# Reshaping a nanobody against a bacterial plasmid stabilization protein

Target, a bacterial plasmid stabilization protein: MNIRLLEPAQTELDGAIEWYASQAPGLGQAFLLETLKTLKLISQFPNAWHPLSPTLRRCRLNRFPYSIIYSADESDLLVIAVAHQHRKPQYWKNRVQAR

Starting nanobody (both chains are numbered sequentially): QVQLQESGGGLVQAGGSLRLSCAASGNTDGIYLNGWYRQAPGKERELVASIYSSGIIDYADSVKGRFTISRDNAKNTVYLQMNSLKPEDTAVYYCAAVGPPTASVTLPAEELGYYWGQGTQVTVSS

Structure prediction before any mutation:
């Protein structure tokens, strides 16, 4: 399965990594690795995670208060958001545009 | 795929200096984070220093002020300058690289994770 991020999701990932990196040695790295592990898990079981809509799902990171908001088909995984749990519900919904 | 090759290790007396190099080859455009790790006999592998594409640098507390990580993007090479070496710095040093998928870099799931070098021995005699 081929994995890509929307630009706003990339901004969120980079910002989270930088924030954790500033908090303690190795913590930004731990966040990045947990994110990659979560993306692998989604790729193996794309329909196992909490549905948000007919096309979107959420998978929570195990050790950090973040979730991956994504859409997937048979070959492609698109990350819509790397969402902190305290953000407004569905703040990312306008990132998914029709057609 | 990224391949990493360390060099610059060796035997040095306490108080001395060494400079490690890590040359990257292959598809290096997606590398986001480079790091140096070390593993002493009987211990777990530990982070020594890391440098992000953003320029943020992390050091382990045990090496702050003595070690400096740097990167030359034109050569795809990461350096670890080690000064004021102590016997407790004796270890195999590994370089590592990782790049997540991005908006412009699509990765297959099987390519996610760290790439590791083979390691280079650093021995500091008292």

All structures and outcomes here are computed rather than measured, with each predicted complex judged at its binding interface.

## Step 1

Is Leu33→Glu + Tyr52→Phe + Leu112→Thr + Tyr114→Trp in the nanobody harmful or helpful to the complex?

Prediction: Very harmful. The parent, meaning the best design so far, stays. Glu33 in CDR1 gains a hydrogen bond to target Gln29, but Phe52 in CDR2 and Trp114 in CDR3 lose theirs. Thr112 also gives up leucine's packing against target Ile3 and Leu36. Any of these changes could contribute.

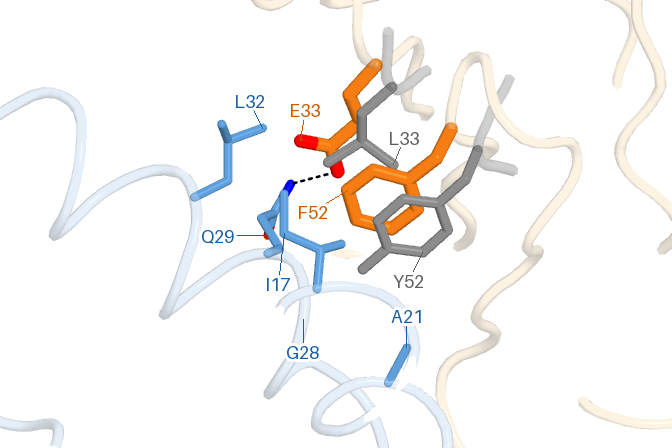
Tyr52→Phe and Leu33→Glu near target Ile17, Gly28 and Gln29, with old side chains gray, new ones orange and target residues blue. Dashes in these pictures mark polar contacts in a single prediction; the text follows the consensus of the predictions, so the two can differ.

## Step 2

Does the Tyr59→His + Ala109→Asn variant hold onto the target as well as the parent?

Prediction: No, far less well. The variant cannot be placed reliably. In the parent, Tyr59 in CDR2 only grazes target Pro25, while Ala109 in CDR3 pairs backbones with target Met1. Asparagine might disturb that pairing, but the cause is unresolved.

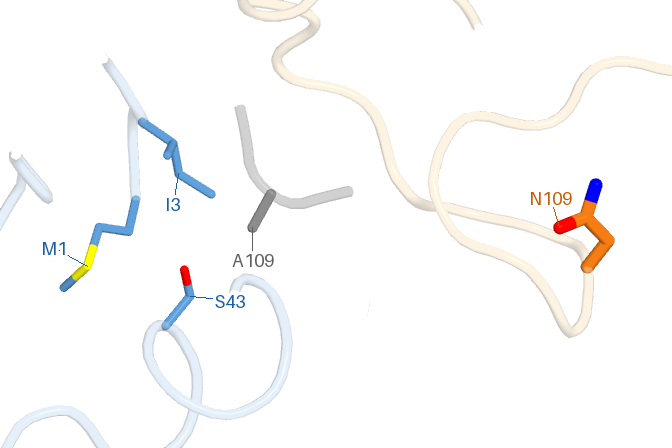
Ala109→Asn laid onto the parent's pose, near target Met1, Ile3 and Ser43.

## Step 3

Would you expect Tyr32→Val + Pro100→Lys + Pro101→His + Thr106→Trp to improve, impair or maintain binding?

Prediction: Likely impairs it greatly. In CDR3, Lys100 forms a salt bridge with target Asp14, and Trp106 spreads over the target's first strand. However, the prolines' contacts with target Ile3, Leu13, Leu32 and Leu39 disappear, and Val32 in CDR1 leaves target Ile17. The new contacts apparently cannot replace that hydrophobic packing.

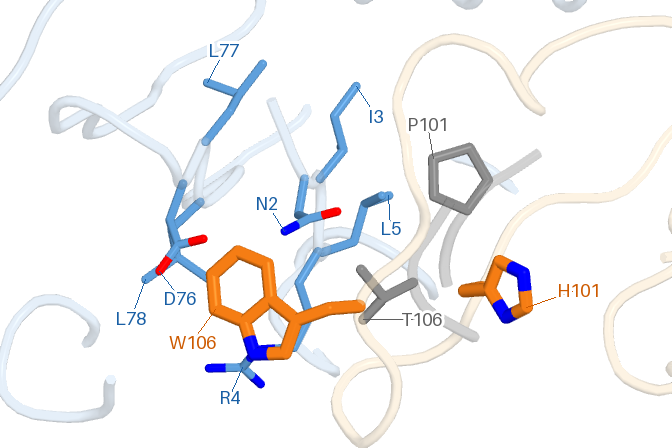
Thr106→Trp and Pro101→His near target Asn2, Ile3, Arg4 and Leu5.

## Step 4

Suppose someone swaps in Ser54→Ala + Pro101→Tyr + Thr102→Val + Leu107→Phe. Is that an upgrade for binding?

Prediction: No, a downgrade. Tyr101 moves from target Ile3, Leu5 and Leu39 toward Leu13 and Leu32, and Val102 loses the backbone bond to target Leu5. Phe107 keeps its bond to target Ile3, and Ser54 had little contact to lose. CDR3 may fit the target strand less well.

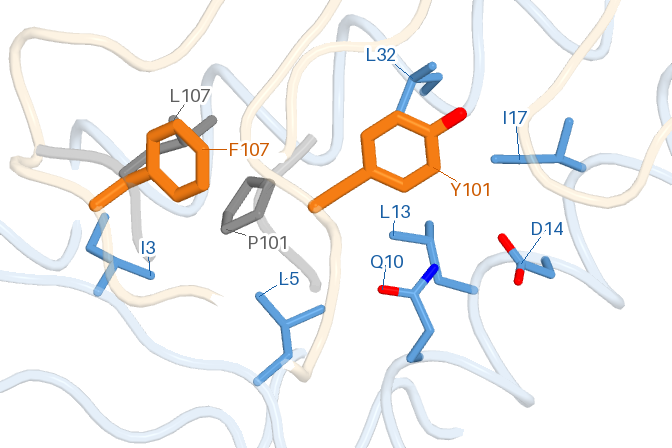
Pro101→Tyr and Leu107→Phe near target Ile3, Leu5, Leu13 and Leu32.

## Step 5

Is Tyr52→His + Leu107→Ile harmful or helpful to the complex?

Prediction: Strongly harmful. Tyr52 lies against target Ile17 and Ala21 and bonds to the backbone of Gln29. His52 finds no lasting partner, and the nanobody shifts. Ile107 retains its backbone bond, so suspicion falls on the smaller, more polar ring at 52.

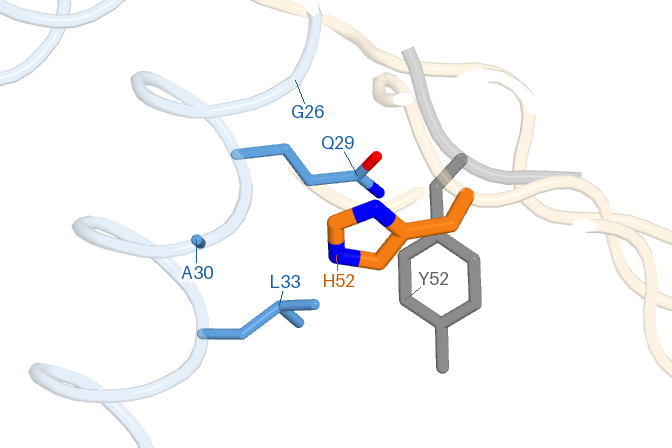
Tyr52→His with the parent laid onto the new pose, near target Gly26, Gln29 and Leu33.

## Step 6

Does the Leu112→Ile + Tyr114→Trp variant grip the target as well as the parent?

Prediction: No, much less well. No dependable binding arrangement emerges. In the parent, Leu112 nestles against target Ile3, Leu36 and Lys40, and Tyr114 hydrogen-bonds to target Gln29. Trp114 also features in step 1, so its bulk is a suspect, though it is never tested alone.

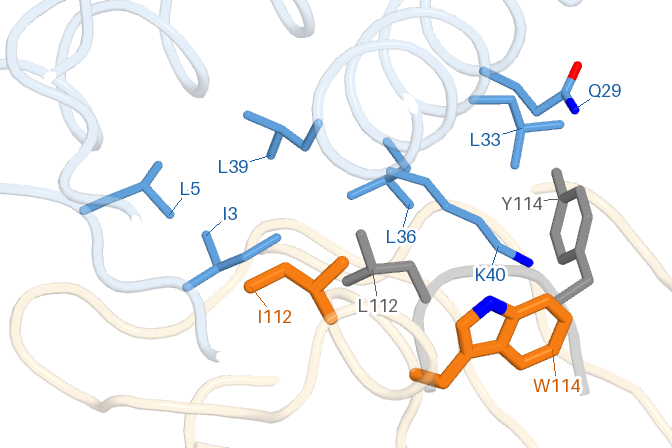
Leu112→Ile and Tyr114→Trp near target Ile3, Gln29, Leu33, Leu36 and Lys40.

## Step 7

Should Asp58→Thr + Tyr114→Glu improve, impair or maintain binding?

Prediction: Likely improves it. This variant becomes the parent. Glu114 preserves the hydrogen bond to target Gln29 and the contact with target Leu33, which the nanobody's Val98 now also meets. Thr58 in CDR2 lets go of target Pro25. A slimmer side chain at 114 may let CDR3 settle better, but the two effects are not separated.

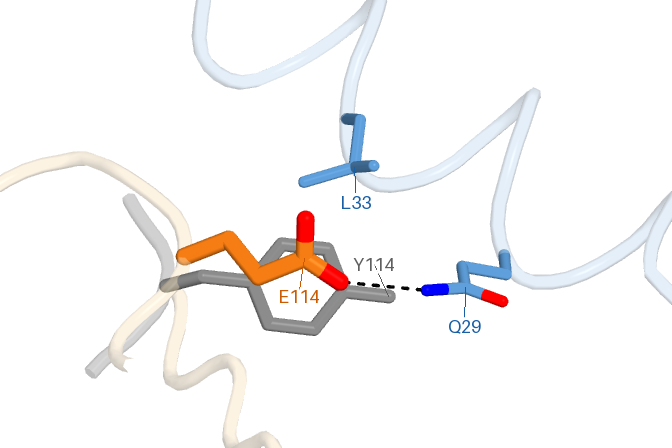
Tyr114→Glu beside target Gln29 and Leu33.

## Step 8

Would swapping in Val98→Ala + Pro100→Ile be an upgrade for binding?

Prediction: No, more of a wash. Ala98 largely withdraws from target Leu32 and Leu33, while Ile100 keeps target Leu32 and trades Leu13 for Leu36. These hydrophobic gains and losses may cancel, and the parent stays.

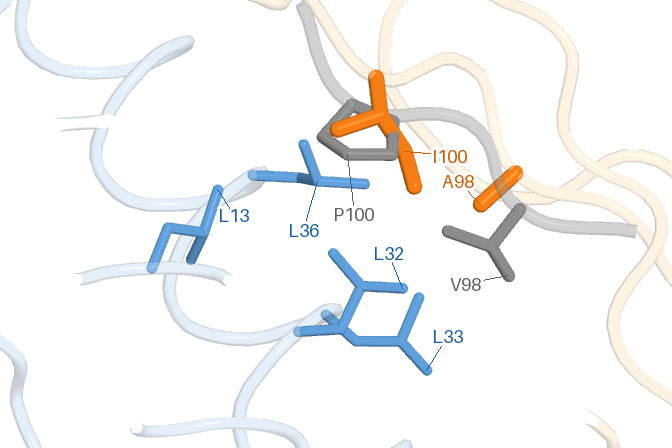
Pro100→Ile and Val98→Ala near target Leu13, Leu32, Leu33 and Leu36.

## Step 9

Is Tyr52→Asn + Glu114→Arg harmful or helpful to the complex?

Prediction: Very harmful. Both positions lose their hold around target Gln29, and the nanobody slides, bringing its Asp29 near the like-charged target Glu18. As in step 5, a smaller polar residue at 52 accompanies a shifted pose, although the charge reversal at 114 may share the blame.

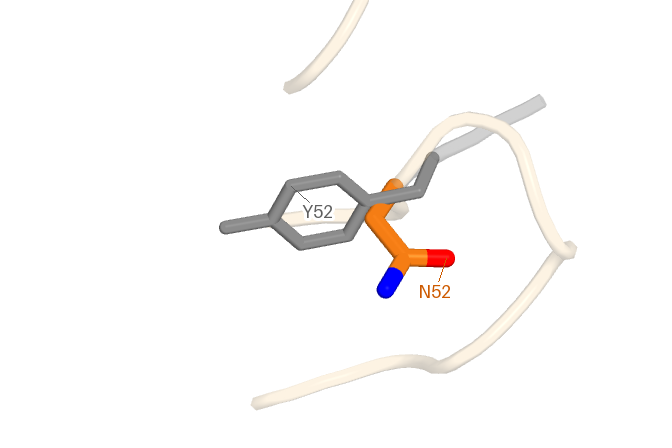
Tyr52→Asn with the parent laid onto the new pose, where no target residue is near enough to draw.

## Step 10

Does the Gly30→Ala + Pro100→Phe variant hold on as well as the parent?

Prediction: Yes, and even better. Both substitutions carry forward. Phe100 retains proline's contacts with target Leu13 and Leu32 and extends to Thr35, Leu36 and Leu39, while the nanobody's Tyr32 gains a hydrogen bond to target Asp14. A large nonpolar ring plausibly fills this groove between helices. Ala30 stays off the target, though it could influence CDR1's shape.

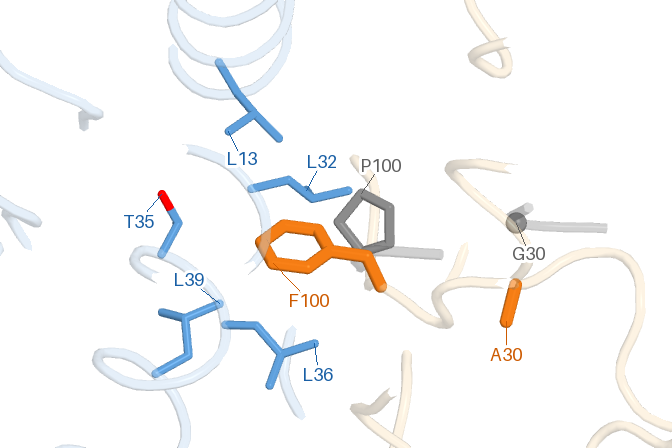
Pro100→Phe and Gly30→Ala, with target Leu13, Leu32, Thr35, Leu36 and Leu39.

## Step 11

Do you expect Tyr52→Phe + Leu112→Ile to improve, impair or maintain binding?

Prediction: Likely maintains it. The parent stays. Phe52 loses the hydroxyl's hydrogen bond but still covers target Ile17 and Gly28. Ile112 loses target Ile3 and Leu39 while keeping Leu36 and Lys40. Tolerance of both here strengthens the suspicion against Trp114 in steps 1 and 6, although the parent differs.

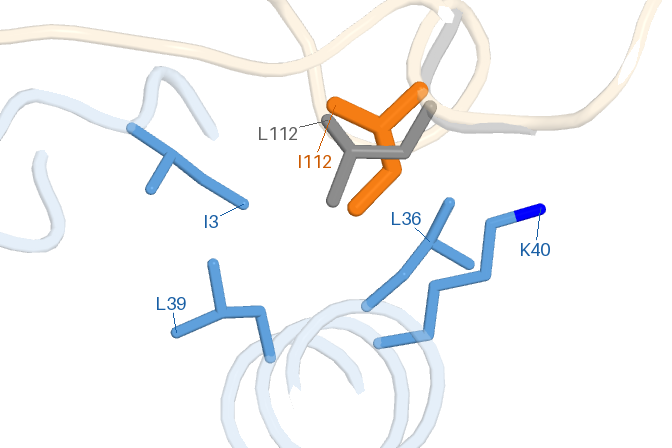
Leu112→Ile near target Ile3, Leu36, Leu39 and Lys40.

## Step 12

Suppose Leu33→Arg + Phe100→Tyr + Thr106→Ile + Leu112→Pro goes in. Is that an upgrade for binding?

Prediction: No, a steep downgrade. The complex has no trustworthy pose, so explanations are tentative. Tyr100 would bring a hydroxyl among the target's leucines, Pro112 would restrict the backbone where it bonds to target Lys40, and Arg33 would put charge beside target Leu32. Ile106 replaces a residue touching target Asn2.

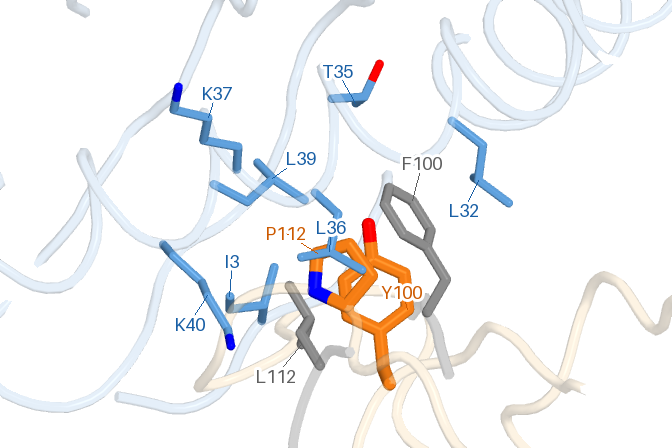
Phe100→Tyr and Leu112→Pro laid onto the parent's pose, near target Leu32, Leu36, Leu39 and Lys40.

## Step 13

Is Tyr32→Trp + Tyr59→Pro + Ala109→Ser + Gly113→Leu harmful or helpful to the complex?

Prediction: Harmful. Trp32 keeps tyrosine's hydrophobic contacts but drops the hydrogen bond to target Asp14, one possible cost. Ser109 adds a bond to target Met1, evidently without compensating. Pro59 and Leu113 only skim the target, though they could alter the nanobody's backbone.

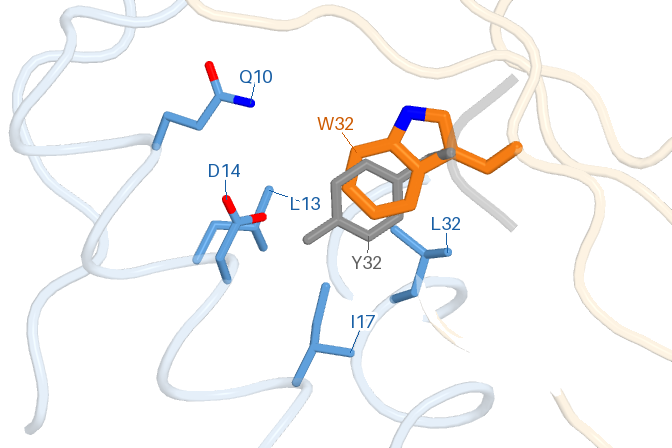
Tyr32→Trp near target Leu13, Asp14, Ile17 and Leu32.

## Step 14

Does the Tyr52→Phe + Glu114→Met variant hold on as well as the parent?

Prediction: Yes, about as well. The parent is kept. Phe52 again preserves the ring's contacts with target Ile17 and Gly28. Met114 leaves target Leu33 and merely brushes Gln29, suggesting that a negative charge at 114 is dispensable.

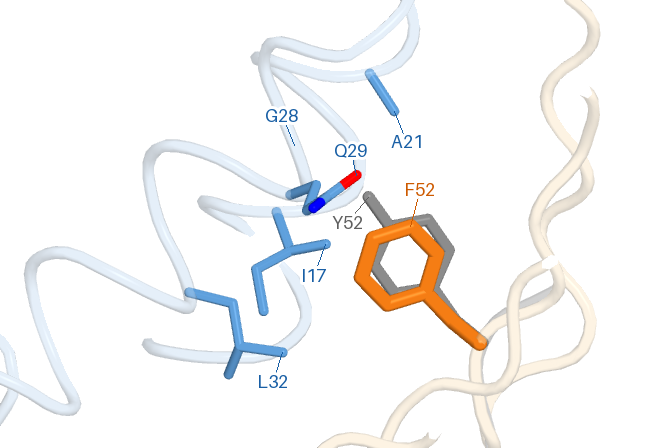
Tyr52→Phe near target Ile17, Gly28 and Gln29.

## Step 15

Will Leu33→His + Ala103→Leu improve, impair or maintain binding?

Prediction: Likely impairs it. His33 still meets target Gln29 and Leu32, and Leu103 still meets target Glu7 and Gln10. The neighboring Thr102, however, loses its backbone bond to target Leu5 and its contact with Gln10. Extra bulk at 103 may nudge CDR3 off the strand.

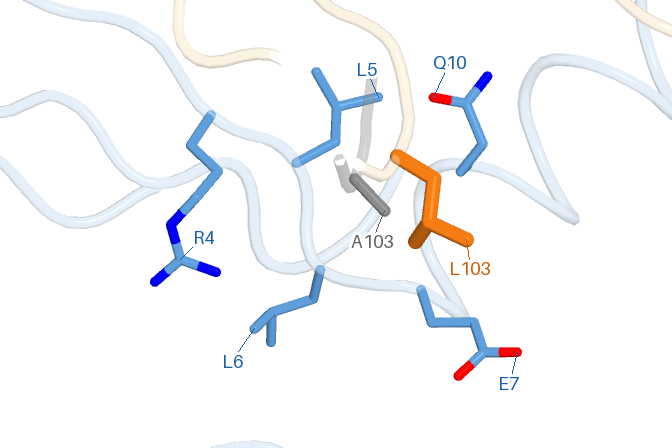
Ala103→Leu near target Leu5, Glu7 and Gln10.

## Step 16

If someone introduces Tyr52→Phe + Thr58→Asp, is that an upgrade for binding?

Prediction: No, more of a wash. Restored Asp58 rests against target Pro25 and hydrogen-bonds to the backbone of Gly26, while Phe52 gives up the bond to target Gln29. These additions at 58 bring no clear net benefit, and the parent stays.

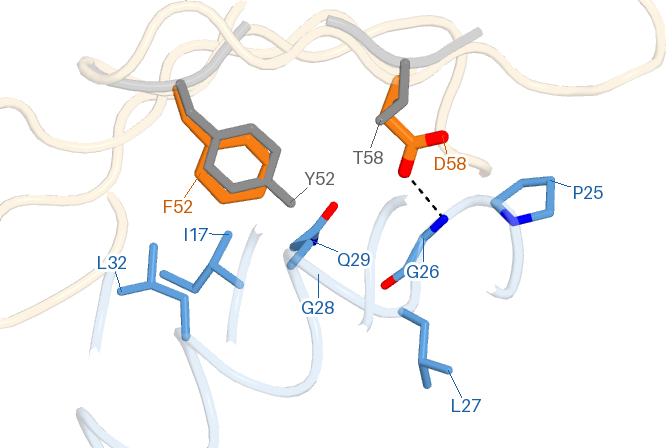
Tyr52→Phe and Thr58→Asp near target Ile17, Pro25, Gly26 and Gln29.

## Step 17

Is Leu33→Gly + Gly113→Leu harmful or helpful to the complex?

Prediction: Neither; roughly neutral. The parent is unchanged. Gly33 abandons target Gln29 and Leu32, but the nanobody's Tyr52 now reaches Leu32 and hydrogen-bonds to Gln29, perhaps making up the difference. Leu113 only grazes target Leu36 and Lys40.

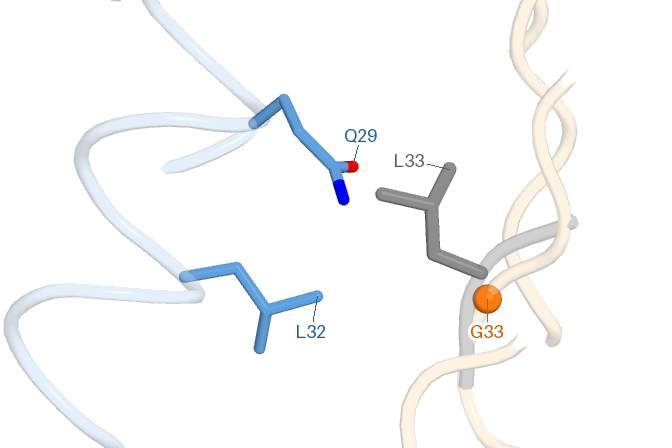
Leu33→Gly beside target Gln29 and Leu32.

## Step 18

Does the Tyr52→Phe + Ser53→Arg + Thr58→Asp + Gly99→Leu variant hold on as well as the parent?

Prediction: Yes, and better still. This becomes the parent. Phe52 now spans target Ile17, Gly28, Gln29 and Leu32, and Asp58 engages target Pro25 and Gly26. That pair is neutral in step 16, so the gain appears to need Arg53, Leu99 or both. Their contacts do not explain it, since Arg53 has no stable target partner and Leu99 only skims target Leu36. They may help shape the loops.

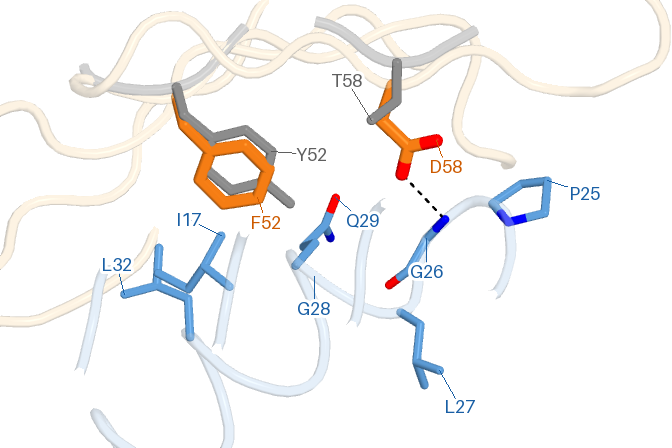
Tyr52→Phe and Thr58→Asp near target Pro25, Gly26, Gly28, Gln29 and Leu32.

## Step 19

Would you expect Phe100→Ser + Leu112→Glu to improve, impair or maintain binding?

Prediction: Likely impairs it severely. The parent stays. Ser100 hardly reaches the target leucines that surround phenylalanine, and Glu112 loses target Ile3, Leu36 and Leu39 without forming a salt bridge to Lys40. The nanobody's Thr102 also loses its bond to target Leu5. Polar replacements seem to leave the hydrophobic groove unfilled.

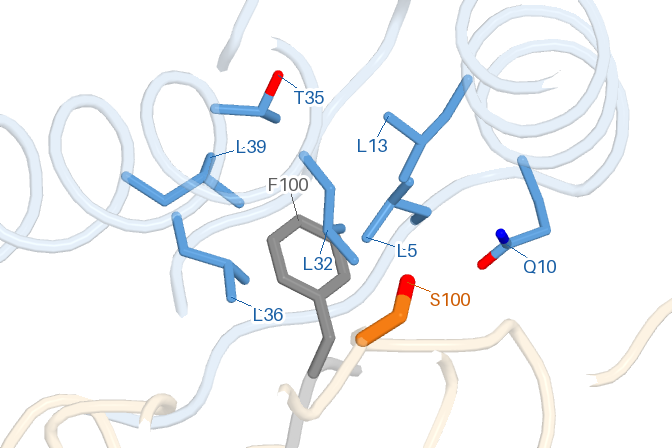
Phe100→Ser near target Leu13, Leu32, Leu36 and Leu39.

## What the target wants

The best design comes from step 18 and is predicted to bind far better than the start, with a confidently modelled interface. It carries Gly30→Ala + Tyr52→Phe + Ser53→Arg + Gly99→Leu + Pro100→Phe + Tyr114→Glu, with position 58 back at aspartate.

Final nanobody: QVQLQESGGGLVQAGGSLRLSCAASGNTDAIYLNGWYRQAPGKERELVASIFRSGIIDYADSVKGRFTISRDNAKNTVYLQMNSLKPEDTAVYYCAAVLFPTASVTLPAEELGEYWGQGTQVTVSS

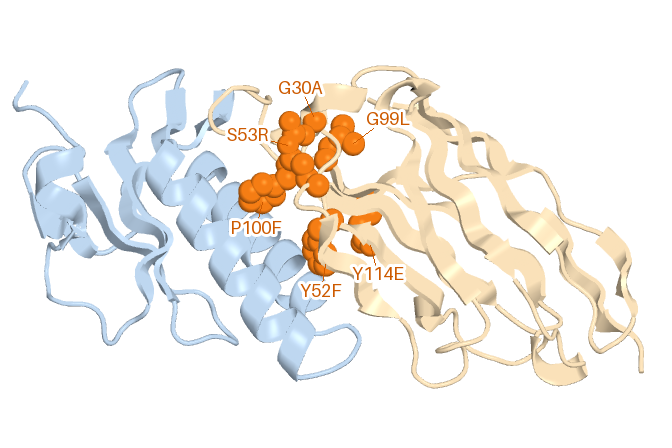
The final complex, with the target pale blue, the nanobody pale orange and side chains that differ from the start as orange spheres.

The predictions favor a CDR3 that covers the target's hydrophobic groove. Phenylalanine at 100 reaches target Leu13, Leu32, Leu36 and Leu39, while leucine at 112, or isoleucine, sits against target Leu36 and Lys40. The same loop pairs with the target's N-terminal backbone through nanobody residues 102, 107 and 109. The best designs keep Pro101 and the small Ala103 and Ala109 along this stretch.

Elsewhere, the predictions favor phenylalanine or tyrosine at 52, against target Ile17 and Gly28, and tyrosine at 32, within bonding reach of target Asp14. Position 58 accepts aspartate or threonine, and 114 accepts glutamate or methionine.

Likely things to avoid are polar side chains at 100 and 112, histidine or asparagine at 52, tryptophan or arginine at 114, and added bulk at 101 or 103. Each appears only alongside other substitutions, so these warnings remain inferences. Overall, the predictions favor preserving hydrophobic packing and backbone pairing over adding a salt bridge or hydrogen bond at their expense.